# Nanobody variants against an Aha1-like domain

The target is an Activator of Hsp90 ATPase homologue 1/2-like C-terminal domain-containing protein from unclassified Limnohabitans.

Target sequence: MATHPKSNVIAINRIYDAPLQAVWEAWATPEQISQWWGPRGFTLTVHDRDLRSGGHWHYTMHGPDGTDYENTTQYLDVVPMERLVYDHGGHKDRPPLFRVTVQFNELQGLTEMTMEMAFASAEIAHEMKGHIRQAGGETTWDRLGEFLVKKTTGQDIF

Starting nanobody, numbered sequentially along the chain: EVQLVESGGGLVQPGGSLRLSCAASDYTKSALAMGWYRQAPGKGREFVAAISIVLIIEYADSVKGRFTISRDNSKNTVYLQMNSLRAEDTAVYYCAANVHIWSLKYYWGQGTQVTVSS

Computed backbone of the complex, before any changes:
Amino acid sequence: MATHPKSNVIAINRIYDAPLQAVWEAWATPEQISQWWGPRGFTLTVHDRDLRSGGHWHYTMHGPDGTDYENTTQYLDVVPMERLVYDHGGHKDRPPLFRVTVQFNELQGLTEMTMEMAFASAEIAHEMKGHIRQAGGETTWDRLGEFLVKKTTGQDIF
Amino acid sequence: EVQLVESGGGLVQPGGSLRLSCAASDYTKSALAMGWYRQAPGKGREFVAAISIVLIIEYADSVKGRFTISRDNSKNTVYLQMNSLRAEDTAVYYCAANVHIWSLKYYWGQGTQVTVSS
């Protein structure tokens, strides 16, 4: 069923030159996600992760200036190779900051990744885009692409 | 840096009501989350209620049905309507706000005293 972008929704679409399983594994495997998650220039320490519906992810992002950013994620729906729904910032006794729906689709040997965040109004969505841009969040998906190239081409030796 | 200013505390009799307000000064964007914590004398700080920019609300069990949290994003202000107040609600109430998409860090207000006494 076709949907149209709405002004209260932030949507990101990326097509990666990698098989669906490789893209899913990049998200699902702790040693893989720690190599690409976060804005360009950040590194990651994973403290604890339980990738299942009802699970969580606790990690620290280390900024290029040496500032540490402790984060948590609450996983609501984990469907291997199909869908991931999570709340960013959610914790016991603490509501999430926003909910992300990630969908993965095979496209002729490539993978389409679609991400959506829905808000109560266009004004809230606009302000959230500003927060994401200020934090460099869009570069995260470029880093995923770079990781996938390294992952899928590093075994081709002639 | 975000500065949080609470108001609305005071002395009230059991069964009474108070409305707390907290505004984020020196910050023009809507906070990603805002909430209230409280600390009674000799006790640790405990969660009361919080509301996210996506309007998801959480309450501590001890206040459900008596307290209502809301927010006005245009004023970057969070409110706590406290009804059916009891002696055990006596505490300093602290406003908290999160403004960093990549961090659990809260900025904290200085607190406002709520005293429920006969």

All structures and effects on binding reported here come from computation, not experiment.

## Trial 1: I57T

I57T, in the binder's CDR2, leaves predicted affinity about the same. Neither side chain makes steady contact with the target, which probably explains the tolerance. The starting design is retained.

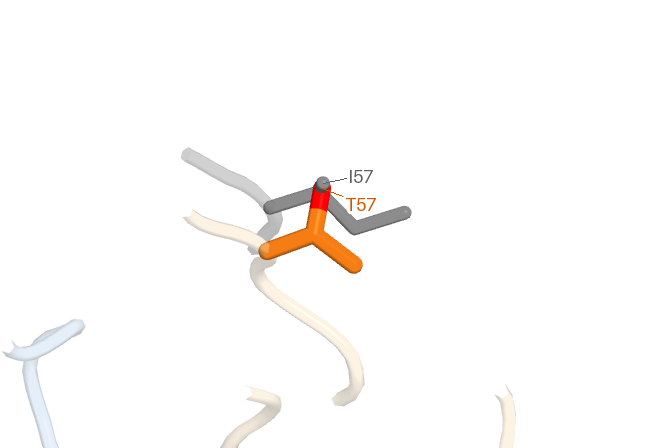
I57T, with no target residue near enough to draw; close-ups show old side chains in gray, new ones in orange and target residues in blue. Throughout, dashed lines are the polar contacts of just the one model drawn; the description keeps to bonds found in a majority of the models.

## Trial 2: N98W

With N98W in CDR3, predicted affinity is lower. The asparagine only grazes target R94 and L97, whereas tryptophan packs against R94. That added packing does not explain the loss, and N98 stays.

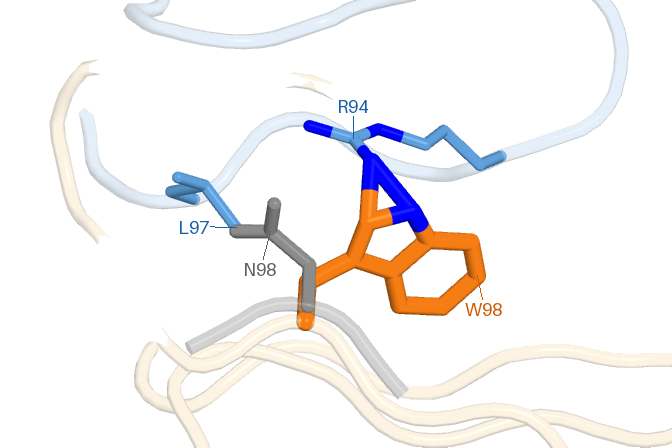
N98W beside target R94 and L97.

## Trial 3: E58K

E58K in CDR2 makes the modelled interaction stronger. Glutamate packs on target P95. Lysine keeps that contact, adds packing on R94 and hydrogen-bonds to the backbone of H91 and R94. Its amine can donate to backbone carbonyls, as a carboxylate cannot, which likely suits this target loop. The variant becomes the best design so far.

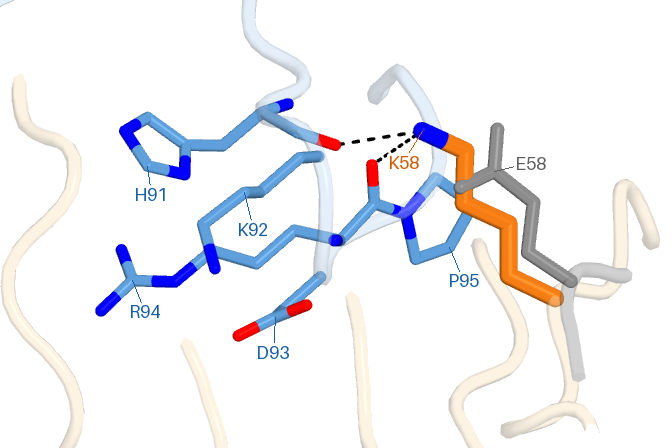
E58K with target residues H91 through P95.

## Trial 4: W102Y

The predicted effect of W102Y in CDR3 is roughly neutral. Both rings pack on target P39, M61 and H88, and the backbone hydrogen bond to N71 persists. Tyrosine trades target W37 for Y69, A135 and G137, while binder I53 loses its packing on I124 and M128. Either aromatic seems to fit, and W102 is retained.

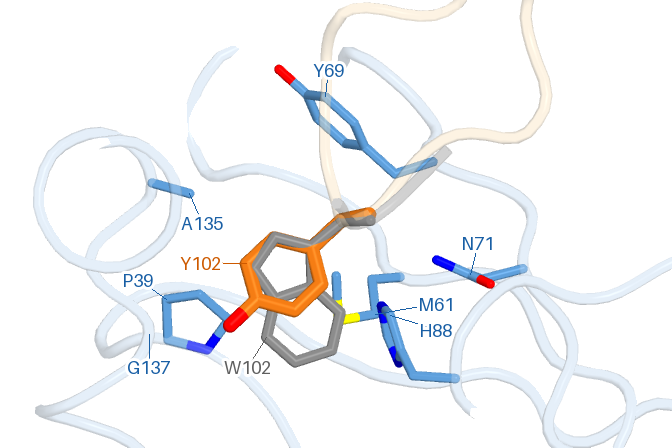
W102Y among target P39, M61, Y69, H88, A135 and G137.

## Trial 5: L104W

L104W in CDR3 leaves the modelled interaction essentially unchanged. Tryptophan preserves leucine's backbone hydrogen bonds with target E70 and R94 and its packing on E70, N71 and R94. It also reaches H91, but binder S30 loses a hydrogen bond to target E127. The site appears to accommodate extra bulk without rewarding it, and L104 stays.

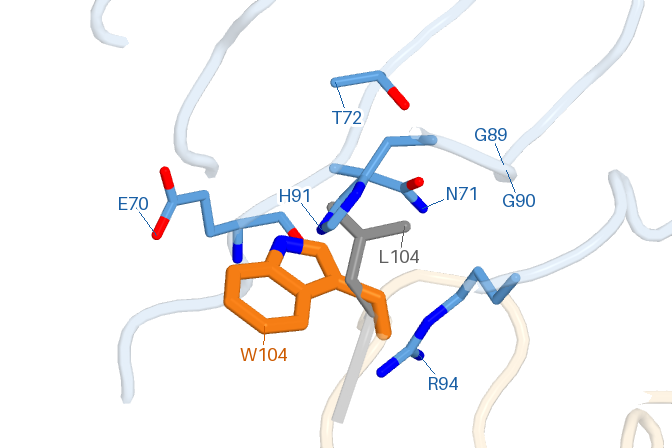
L104W near target E70, N71, H91 and R94.

## Trial 6: V54S

V54S in CDR2 is expected to enhance affinity. Valine packs on target F119, whereas serine hydrogen-bonds to the backbone of L97. Binder K58 gains a bond to the target K92 backbone and L104 picks up T72, although I53 loses packing on I124 and M128. A small hydroxyl that satisfies a backbone group may be worth more here than a hydrophobic contact. V54S joins E58K in the best design so far.

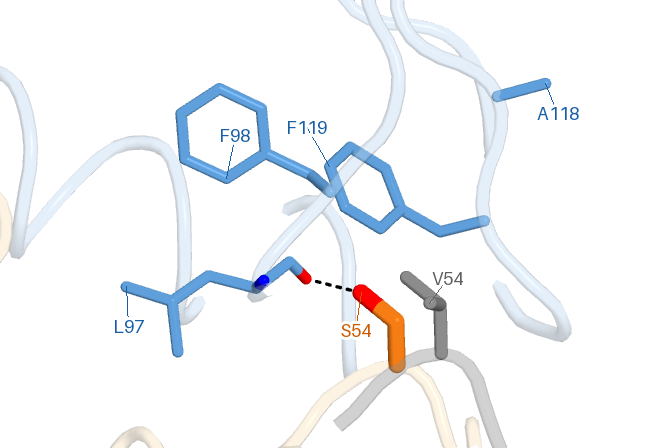
V54S beside target L97, F98, A118 and F119.

## Trial 7: W102Y

Repeated with S54 in place, W102Y is again about equal by the score. Tyrosine keeps target P39, M61 and H88 and the backbone bond to N71, exchanging W37 and Y69 for A135 and G137. Binder S52 gains packing on target L97, and L104 loses T72. The shared contacts may matter more than the exchanged ones. The change is not kept.

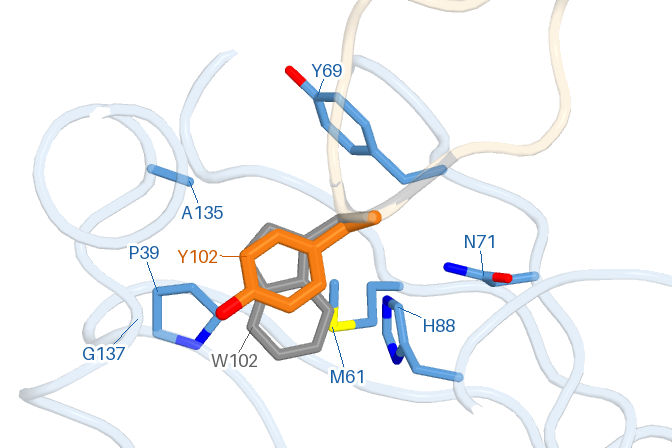
W102Y with target P39, M61, N71, H88, A135 and G137.

## Trial 8: S52R and I53S

Together, S52R and I53S in CDR2 make predicted affinity far lower. Beforehand, S52 packs on target P95 and hydrogen-bonds to the P96 backbone, while I53 lightly brushes L97, I124, E127 and M128. The variant cannot be placed reliably on the target. Arginine may crowd the proline-containing loop, and serine removes hydrophobic surface, but their effects cannot be separated. Both are discarded.

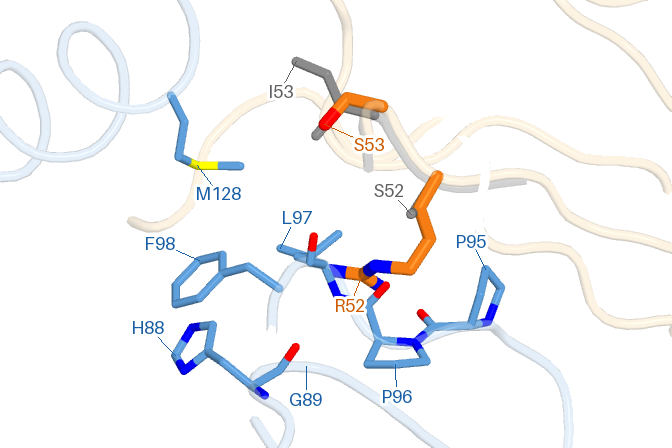
S52R and I53S overlaid on the earlier design's pose, near target P95, P96, L97 and M128.

## Trial 9: N98D

N98D is expected to reduce affinity. Asparagine makes only marginal contact with target L97, while aspartate forms a salt bridge with R94. Binder L104 also exchanges packing on target T72 for E70. The cost of stripping water from a charge may outweigh the new bridge, though the contacts do not establish this. N98 remains.

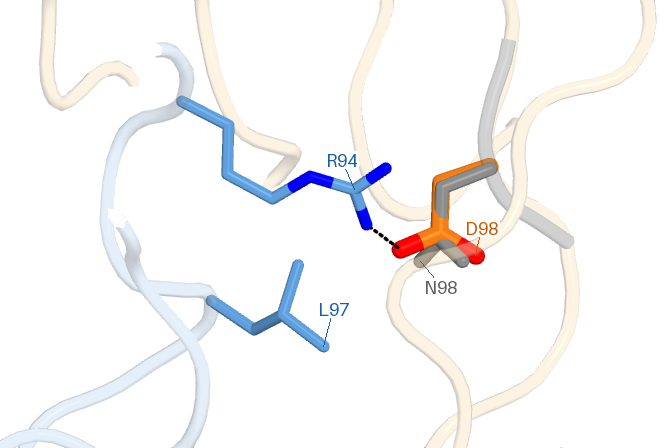
N98D beside target R94 and L97.

## Trial 10: N98K

With N98K, the modelled interaction gets much weaker. Lysine packs on target L97, which asparagine only skims, and binder S52 also gains L97. However, binder K29 loses target G130, I56 loses P95, and K58 loses its bond to the R94 backbone. Since tryptophan, aspartate and lysine all fare worse, this position may need a small, uncharged side chain. N98 is kept.

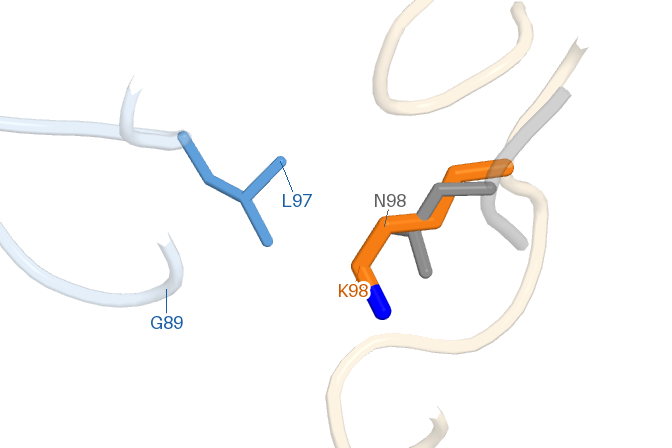
N98K near target G89 and L97.

## Trial 11: S30R and L32F

The CDR1 pair S30R and L32F is inferior by the score. Arginine replaces serine's hydrogen bonds to target E127 and H131 with packing on both and a salt bridge to E127. Phenylalanine contacts target L97, M128 and H131, as leucine does. Binder S52, I53 and I101 gain packing, but K29 loses target G130, H131 and its hydrogen bond to Q134. The added bulk may shift CDR1 along the target helix, though neither change is tested alone. Neither is kept.

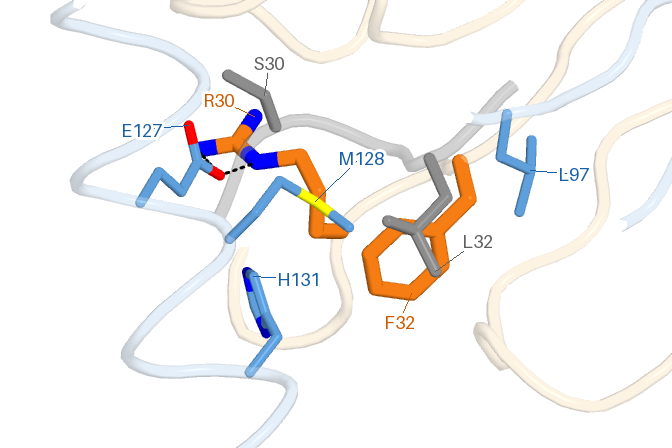
S30R and L32F against target L97, E127, M128 and H131.

## Trial 12: L55M

L55M in CDR2 has little effect on predicted affinity. Leucine packs on target I124, while methionine finds no lasting contact, suggesting that this packing contributes little. L55 stays.

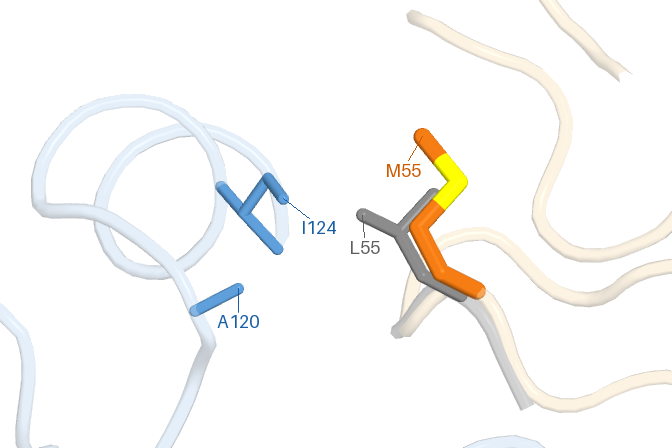
L55M near target A120 and I124.

## Trial 13: L104T

The predicted effect of L104T is negative. Threonine keeps the backbone pairing with target E70 and packs on H91 and R94, but gives up leucine's packing on N71, T72 and G89 and its bond to R94. Binder K58 and I101 also lose hydrogen bonds, to target R94 and N71 respectively. Given that tryptophan is tolerated, the site probably needs a sizeable hydrophobic side chain. L104 is retained.

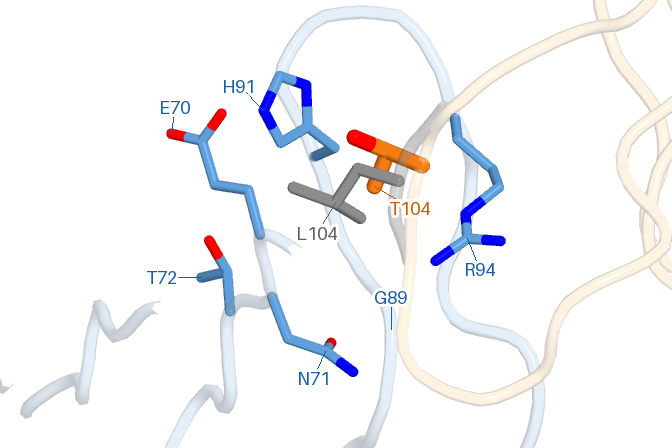
L104T among target E70, N71, T72, G89, H91 and R94.

## Trial 14: L32G and I101E

Combining L32G in CDR1 with I101E in CDR3 is expected to reduce affinity sharply. L32 originally packs on target L97, M128 and H131. I101 packs on F98 and I132, with backbone bonds to N71 and H88. No dependable binding arrangement emerges for the variant. Removing one hydrophobic side chain and charging another plausibly disrupts this largely nonpolar patch, but the share of each is unknown. Both changes are dropped.

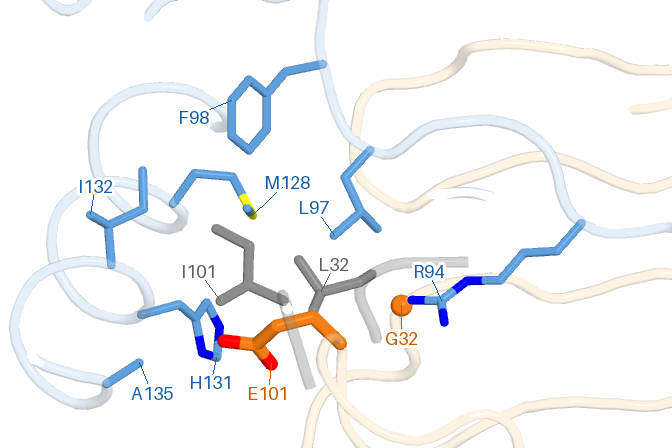
L32G and I101E near target L97, F98, M128, H131 and I132.

## Trial 15: I53L and S103T

With I53L in CDR2 and S103T in CDR3, predicted affinity is higher. Leucine packs on target I124 and M128, which isoleucine only brushes, and threonine keeps serine's contact with Y69. Binder W102 gains target G38, while S52 loses its bond to P96 and L104 loses T72. Leucine's branching may fit the helix better, but the gain belongs to the pair. Both are carried forward.

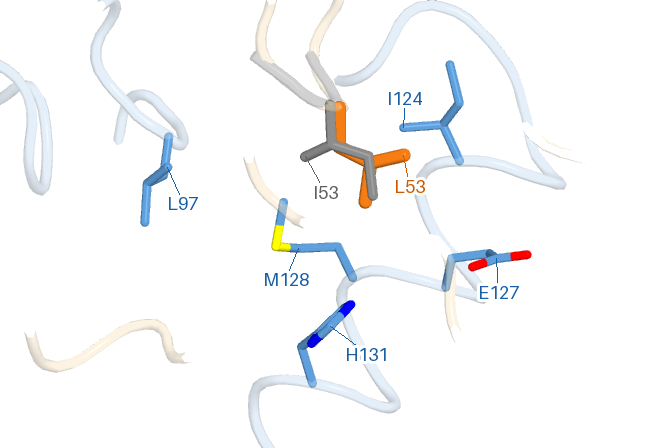
I53L beside target L97, I124, E127, M128 and H131.

## The final design

The best design overall carries I53L, S54 from V54S, E58K and S103T. Its predicted affinity is far higher than that of the starting design, and its interface is modelled with confidence.

Final sequence: EVQLVESGGGLVQPGGSLRLSCAASDYTKSALAMGWYRQAPGKGREFVAAISLSLIIKYADSVKGRFTISRDNSKNTVYLQMNSLRAEDTAVYYCAANVHIWTLKYYWGQGTQVTVSS

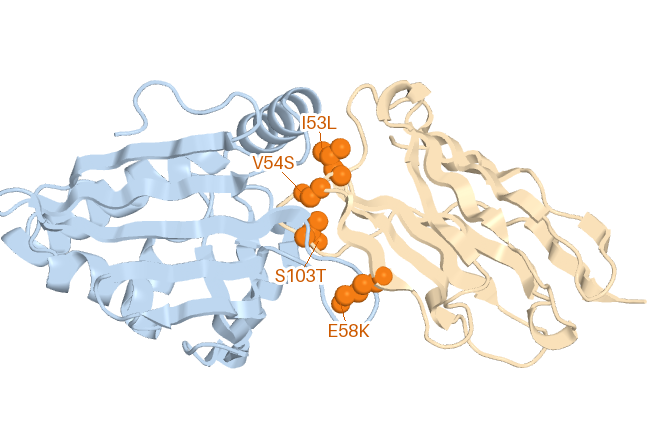
The final complex, with the target pale blue, the binder pale orange and side chains that differ from the start as orange spheres.

## What the predictions favor

The predictions favor hydrophobic side chains at binder positions 32, 53 and 101, covering target L97, F98, I124, M128 and I132, although these positions are changed only in pairs. Position 102 accepts tryptophan or tyrosine against target P39, M61 and H88. Position 104 suits leucine or tryptophan, with its backbone paired to target E70.

Along the target loop from H91 to L97, the favored side chains can hydrogen-bond to the backbone: lysine at binder 58 and serine at 54. Binder K29 and S30 supply hydrogen bonds to the helix at target Q134, E127 and H131. The changes tried at 55 and 57 matter little.

The predictions argue against bulk or charge at binder 98, threonine at 104, and the pairs S52R with I53S, S30R with L32F, and L32G with I101E. A new salt bridge is not enough, since both variants that form one have lower predicted affinity.